The target is a nuclear transport factor 2 family protein from Micrococcales.

Target sequence: MTNQSLQAWYDNYLATFNAQDLSGLEEFLAPQIYFDWGGDMEDLDGREAFFAFYRIAWQHFTERVRGTVLAADEHHIRALVENTIEVTRDWPDSPLRSYTRGEVIHLKGEMTYTLQDRKITRIA

Starting binder sequence: SKQRKAAGIYSQLRKTFRKAERGELSEAGFRTGFFFFRILIKTLRQLRAAGESLDFTLEEVEEFLRKFEALQEANQPRFARERRRKRR

Here is the predicted structure of the unmutated complex.
């Protein structure tokens, strides 16, 4: 995959995520995906755990994720990621943190994606 | 499918439970575990009501949850110390 092809693929992944399209995400996420939060919440191990979390989370907030690829090859993408979270419903018992309707949270950081067979196997 | 969903969540919880047994699960990790236990139990009840089964049972998961609750309680002094250090 060329760098232009990888950027397009990554843009499509983010578009699918931003659309809250879990069925569409099966094209991008390997069944054994490991999502390393880098925080206190337990990592998500497996695509079904990933889907189960976000299916509930997106009932309480929206996410708009933008990513700029810094480096990429057929096995890795390193990107600068910006995420704007808008809390649309109170979620006081969220496993991440308590969320109150109306909060807007801006996150920025570097993320690394490990790829195998054109699917993500790890996000860190 | 609900069967695949339940199996995947169960796999995650088995790993989380092993971390808890080793004393390696954070306070936030227990919150994550309870979140997934609630989803799994609801899913298993739905599967049972539909006459479907898996390699593991609702009763086994309920027993895992009871043990997980006991592990959380046992770790409360550690969590209290960790909260005090983070406030500094």
């Amino acid at each position: 995959m060329t760098n232009q092809s990888l950027q397009a693929w990554y843009d499509n992944y983010l578009a699918t995520f931003n659309a809250q399209d879990l069925s569409g995400l099966e094209e991008f996420l390997a069944p054994q995906i490991y999502f390393d939060w880098g925080g206190d919440m337990e990592d998500l191990d497996g695509r079904e755990a990933f889907f189960a979390f976000y299916r509930i989370a997106w009932q309480h907030f929206t996410e708009r994720v933008r990513g700029t690829v810094l480096a990429a090859d057929e096995h890795h993408i390193r990107a600068l990621v910006e995420n704007t979270i808008e809390v649309t419903r109170d979620w006081p018992d969220s496993p991440l943190r308590s969320y109150t309707r109306g909060e807007v949270i801006h996150l920025k950081g570097e993320m690394t994606y490990t790829l195998q067979d054109r699917k993500i196997t790890r996000i860190a | 499918s609900k069967q695949r969903k339940a199996a995947g969540i169960y796999s995650q919880l088995r790993k989380t439970f092993r971390k808890a047994e080793r004393g390696e699960l954070s306070e936030a990790g227990f919150r994550t575990g309870f979140f997934f236990f609630r989803i799994l139990i609801k899913t298993l009840r739905q599967l049972r009501a539909a006459g479907e089964s898996l390699d593991f049972t609702l009763e086994e998961v309920e027993e895992f949850l009871r043990k997980f609750e006991a592990l959380q309680e046992a770790n409360q002094p550690r969590f209290a110390r960790e909260r005090r250090r983070k406030r500094r």

Nothing here rests on measurement: every structure and every effect on binding is a computed prediction.

The binder's Phe35 rests against target Phe53, Ile56, Trp91 and Pro95, and its Phe36 against Leu44 and Ala49. True or false: the F35M/F36E mutant and the parent sequence bind about equally?

Prediction: False; the mutant binds far worse, with no reliable placement on the target. Removing both rings and putting a charge against nonpolar side chains probably disrupts hydrophobic packing, though the two effects cannot be separated.

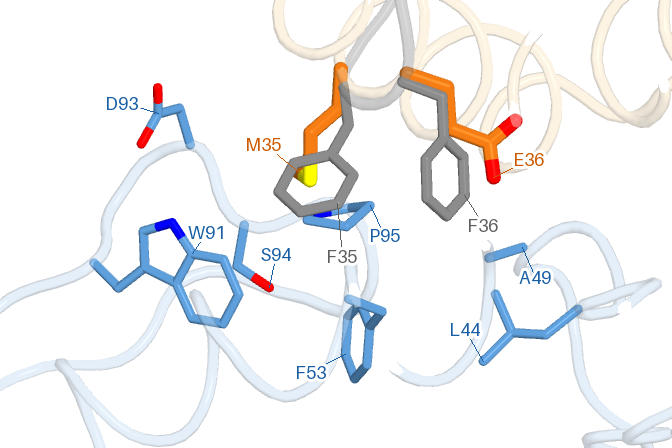
F35M/F36E laid onto the parent's pose near target Leu44, Phe53 and Trp91, with old side chains gray, new ones orange and target residues blue. The close-ups each come from a single predicted structure, whose polar contacts are dashed; the text goes by what most predictions agree on, which may be fewer bonds.

Binder Ala28 lies against target Asp40, while Arg38 grazes Asp93. Would binding be better or worse after A28R/R38Y?

Prediction: Far worse, and the binding mode becomes uncertain. Arginine may be too large for alanine's place, or tyrosine may forfeit an attraction to Asp93.

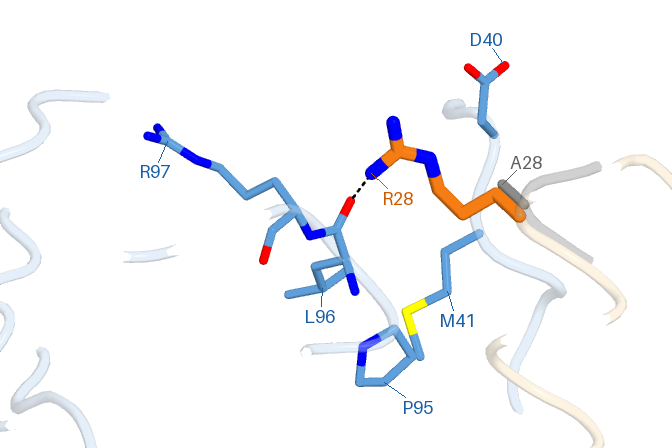
A28R near target Asp40, Met41 and Pro95.

Binder Arg4 touches target Glu48 but sits near the like-charged Arg47, and Gly8 just reaches Glu48. Is R4F/G8Q harmful or helpful?

Prediction: Very harmful; no dependable complex emerges. Losing a positive charge beside Glu48 could be responsible, as could crowding where glycine left room.

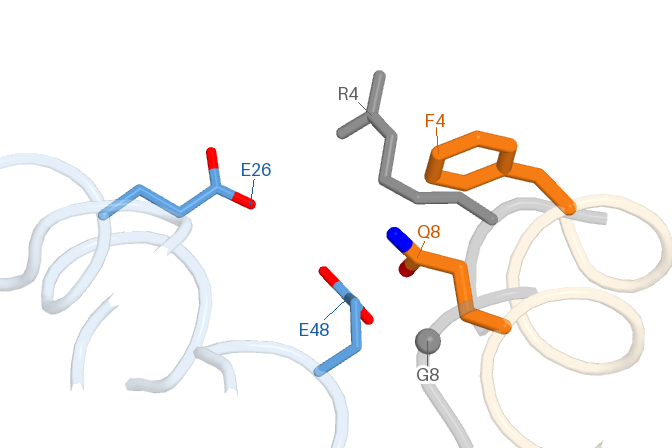
R4F/G8Q with target Glu26 and Glu48.

Binder Arg31 only brushes target Pro95. Does R31Y make the binder less sticky?

Prediction: Yes, much less sticky, with no convincing docked arrangement. So faint an original contact does not explain the loss.

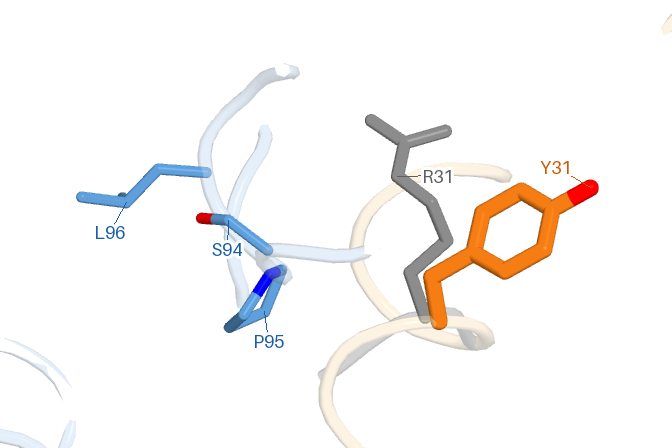
R31Y laid onto the parent's pose beside target Ser94, Pro95 and Leu96.

Binder Thr16, in the first helix, lightly touches target Glu42. The claim is that T16N leaves binding about the same. True or false?

Prediction: False; it binds far worse, and its position on the target is unresolved. Asparagine is more polar and a poor helix former, either of which might matter.

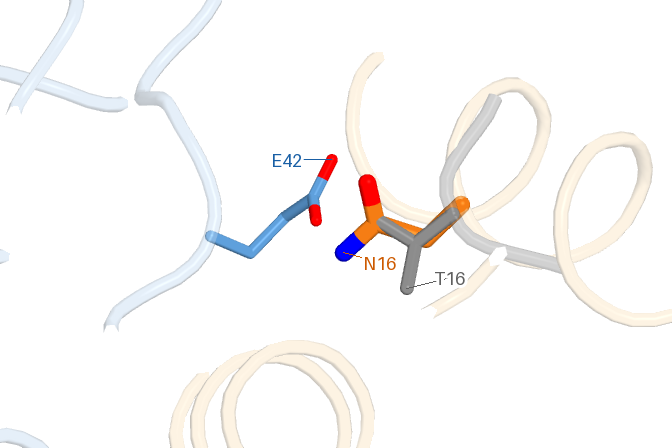
T16N beside target Glu42.

Take the same threonine at the edge of target Glu42. Would binding be better or worse after T16I?

Prediction: Better, and this mutant becomes the parent sequence. Ile16 now nestles against Glu42, as does binder Leu25, although Ile39 loses touch with target Ile56. Glutamate has a hydrocarbon stem beneath its charge, and covering it plausibly explains why isoleucine suits this spot and asparagine does not.

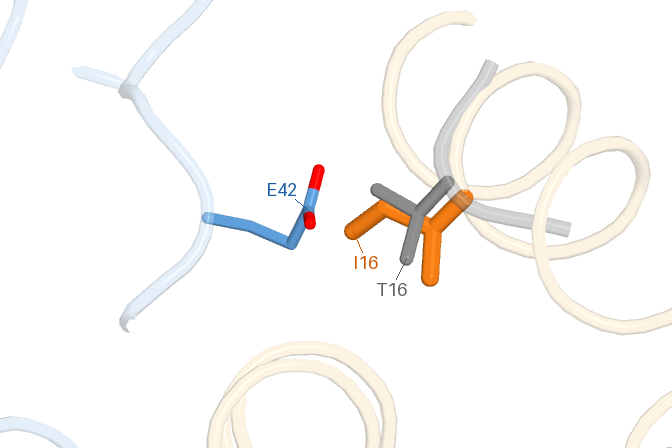
T16I beside target Glu42.

Binder Lys19 lies along target Glu42 and forms a salt bridge with it. Is K19R harmful or helpful?

Prediction: Very harmful. Arginine keeps both interactions, but binder Leu25 loses its contact with Glu42. The broader tip may disturb the local fit, so preserving charge appears insufficient.

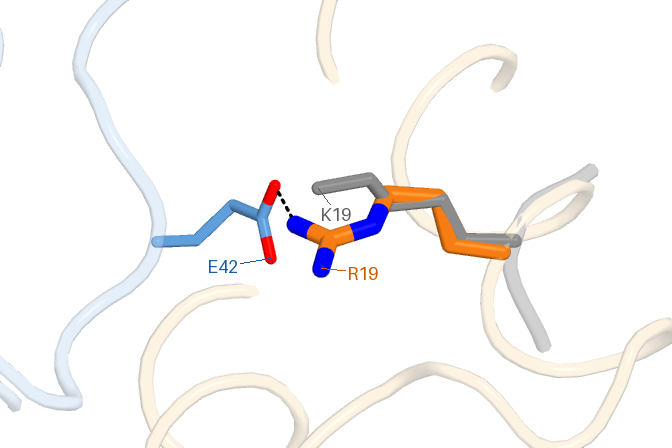
K19R beside target Glu42.

Neither the binder's loop residue Glu24 nor its second-helix Lys42 has a lasting target contact. Does E24R/K42P make it less sticky?

Prediction: No, it becomes stickier, and both substitutions join the parent sequence. Neither new residue engages the target consistently, so contacts do not explain the gain, and neither can claim it alone.

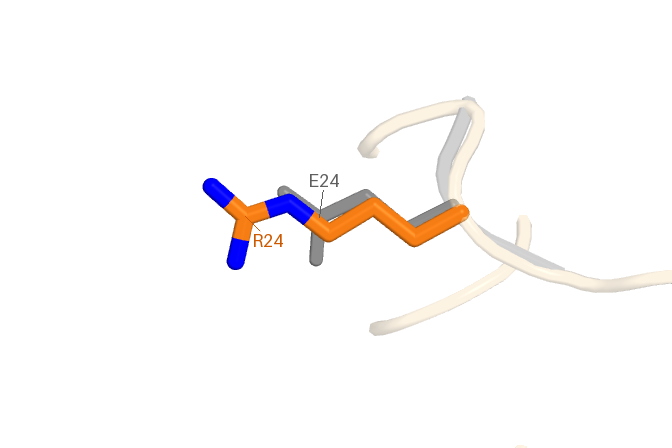
E24R, with no target residue near enough to draw.

Binder Arg87, in the third helix, makes no persistent contact with the target. True or false: the R87A mutant and the parent sequence bind about equally?

Prediction: True, about equally. Alanine also stays clear of the target, which suggests this side chain contributes little. The parent keeps Arg87.

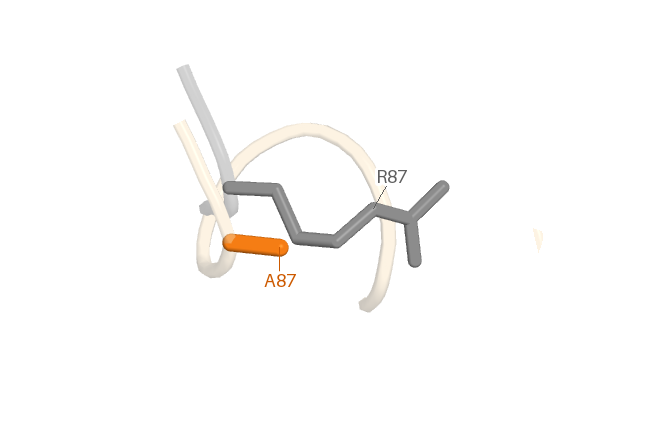
R87A, with no target residue within drawing range.

Binder Gly8 skims target Glu48, and Ile16 leans on Glu42. Would binding be better or worse after G8N/I16N?

Prediction: Far worse, with no trustworthy binding mode. Asparagine at 16 was already damaging alone, so this says little about position 8.

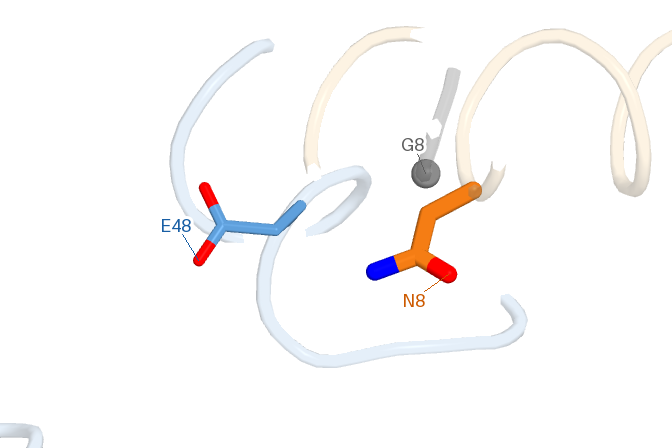
G8N beside target Glu48.

Binder Thr32 sits against target Met41 and Glu42 and hydrogen-bonds to the Glu42 backbone, while Ile39 touches Ala52. Is T32V/I39M harmful or helpful?

Prediction: Very harmful. Valine keeps the packing but has no hydroxyl for the hydrogen bond, and binder Leu25 slips off Glu42. Met39 reaches both Ala52 and Ile56. The missing hydrogen bond is a likely cause, though it is not tested separately.

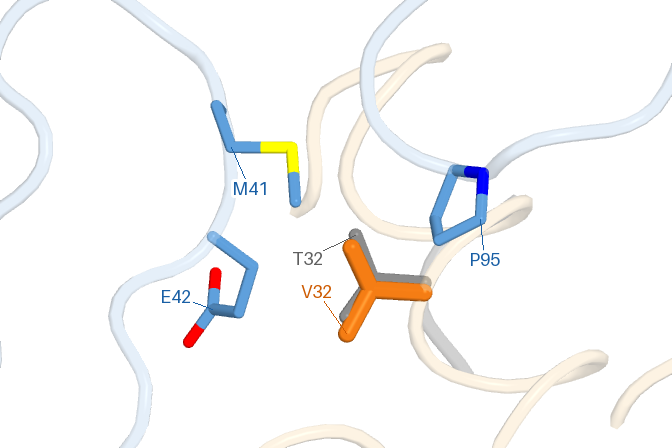
T32V near target Met41, Glu42 and Pro95.

Binder Lys5 sits close to target Arg55, one positive charge near another. Does K5W make the binder less sticky?

Prediction: Yes, less sticky. Tryptophan settles against Ala52 and Arg55, and binder Arg4 gains a salt bridge to target Glu26. These additions do not account for the decline; the large ring may fit awkwardly.

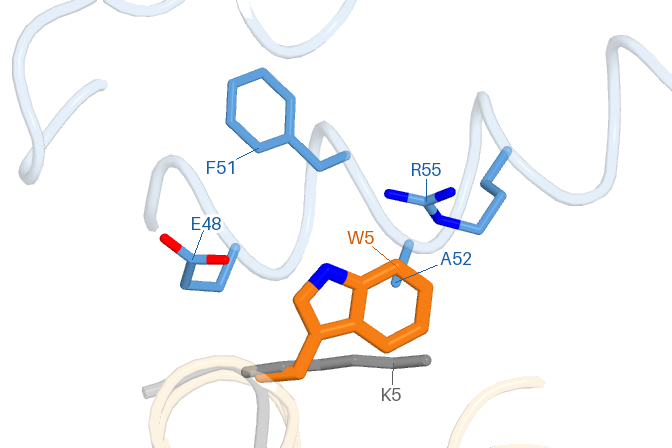
K5W among target Glu48, Phe51, Ala52 and Arg55.

Return to that lysine facing target Arg55. The claim is that K5S leaves binding about the same. True or false?

Prediction: False; the mutant binds better and becomes the parent sequence. Serine merely grazes Glu48 and Arg55, and binder Arg4 again pairs with Glu26. Tryptophan also removed the repulsion and allowed that bridge, so serine's advantage probably lies in doing so without bulk.

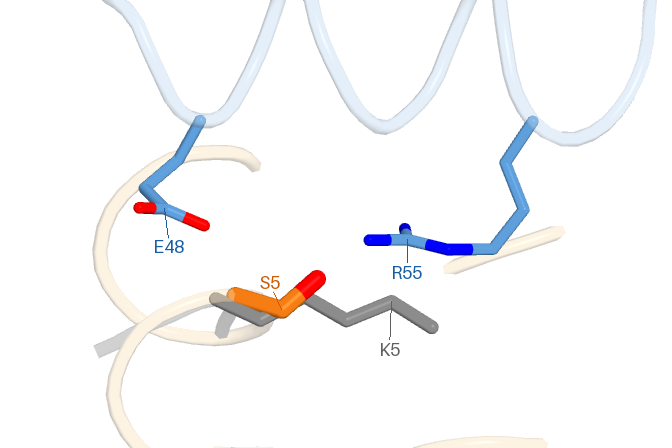
K5S near target Glu48 and Arg55.

Binder Thr32 still touches target Met41 and Glu42 and bonds to the latter's backbone, while Arg38 now forms a salt bridge with Asp93. Would binding be better or worse after T32D/R38Q?

Prediction: Far worse, and the binder finds no credible placement. Aspartate brings negative charge to an acidic loop, and glutamine cannot form the salt bridge. Either could be costly.

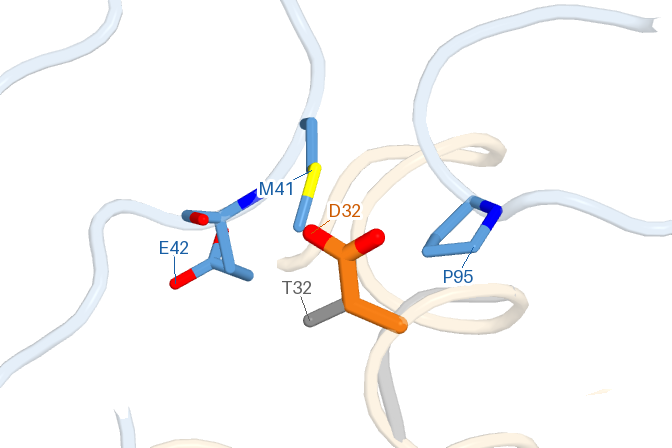
T32D laid onto the parent's pose near target Met41, Glu42 and Pro95.

Binder Ser5 has only glancing contact with target Glu48 and Arg55, while Phe36 covers Leu44, Ala49 and Ala52. Is S5L/F36Y harmful or helpful?

Prediction: Very harmful. Leu5 reaches Ala52, but Tyr36 retains only Ala49, which binder Gln12 no longer touches. A hydroxyl may sit badly on this nonpolar patch, and leucine may repeat the problem of bulk at position 5.

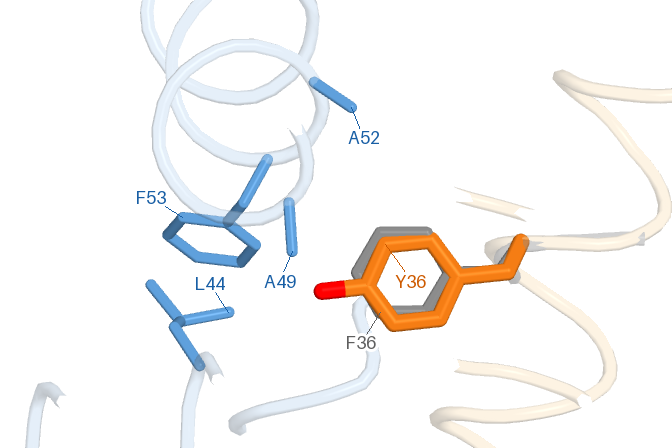
F36Y among target Leu44, Ala49, Ala52 and Phe53.

Binder Lys19 still rests on target Glu42 and pairs with its charge. Does K19H make the binder less sticky?

Prediction: Yes, less sticky. Histidine offers a hydrogen bond in place of the packing and salt bridge. Taken with the arginine result, this suggests the site prefers a chain that is both slender and positive.

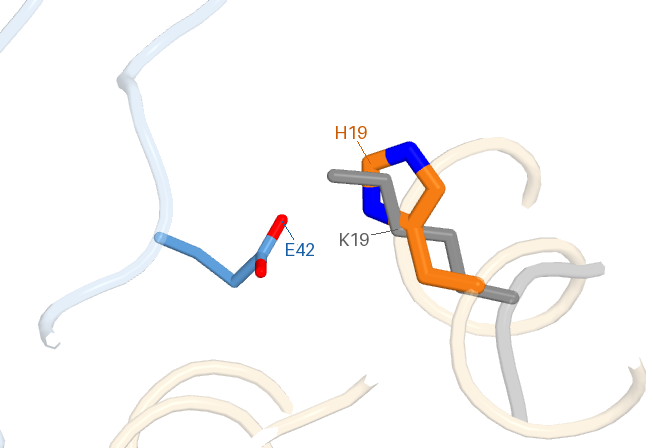
K19H beside target Glu42.

The best design overall carries K5S/T16I/E24R/K42P. It is predicted to bind far better than the starting binder, with a confidently modelled interface.

Final binder sequence: SKQRSAAGIYSQLRKIFRKAERGRLSEAGFRTGFFFFRILIPTLRQLRAAGESLDFTLEEVEEFLRKFEALQEANQPRFARERRRKRR

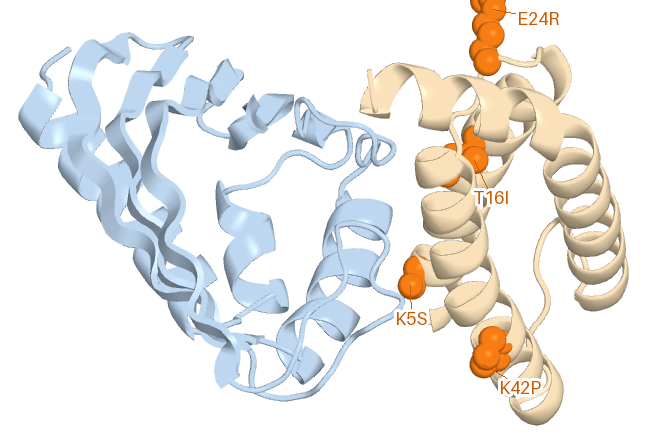
The final complex, with the target pale blue, the binder pale orange and side chains that differ from the start as orange spheres.

What does this target want from a binder? The predictions favor a hydrophobic center, with binder Phe35 against target Phe53, Ile56, Trp91 and Pro95, Phe36 over Leu44, Ala49 and Ala52, and Ile9 and Ile39 alongside. Around target Glu42 they favor nonpolar cover from Ile16 and Leu25, lysine at 19, and Thr32 bonding to the backbone. Binder Gln12 and Ser26 add backbone hydrogen bonds along the same acidic loop.

Positive side chains meet the surrounding acids: binder Arg4 pairs with Glu26 and Glu48, Lys15 with Asp45, Arg38 with Asp93, and Lys86 with Asp40. Facing target Arg55, position 5 does best small and uncharged, and Arg24 and Pro42 are favored as a pair.

The predictions argue against tryptophan at binder position 5, asparagine at 16, arginine or histidine at 19, and tyrosine at 31. They also discourage replacing Phe35, Phe36, Thr32 or Arg38, though that evidence comes only from paired substitutions.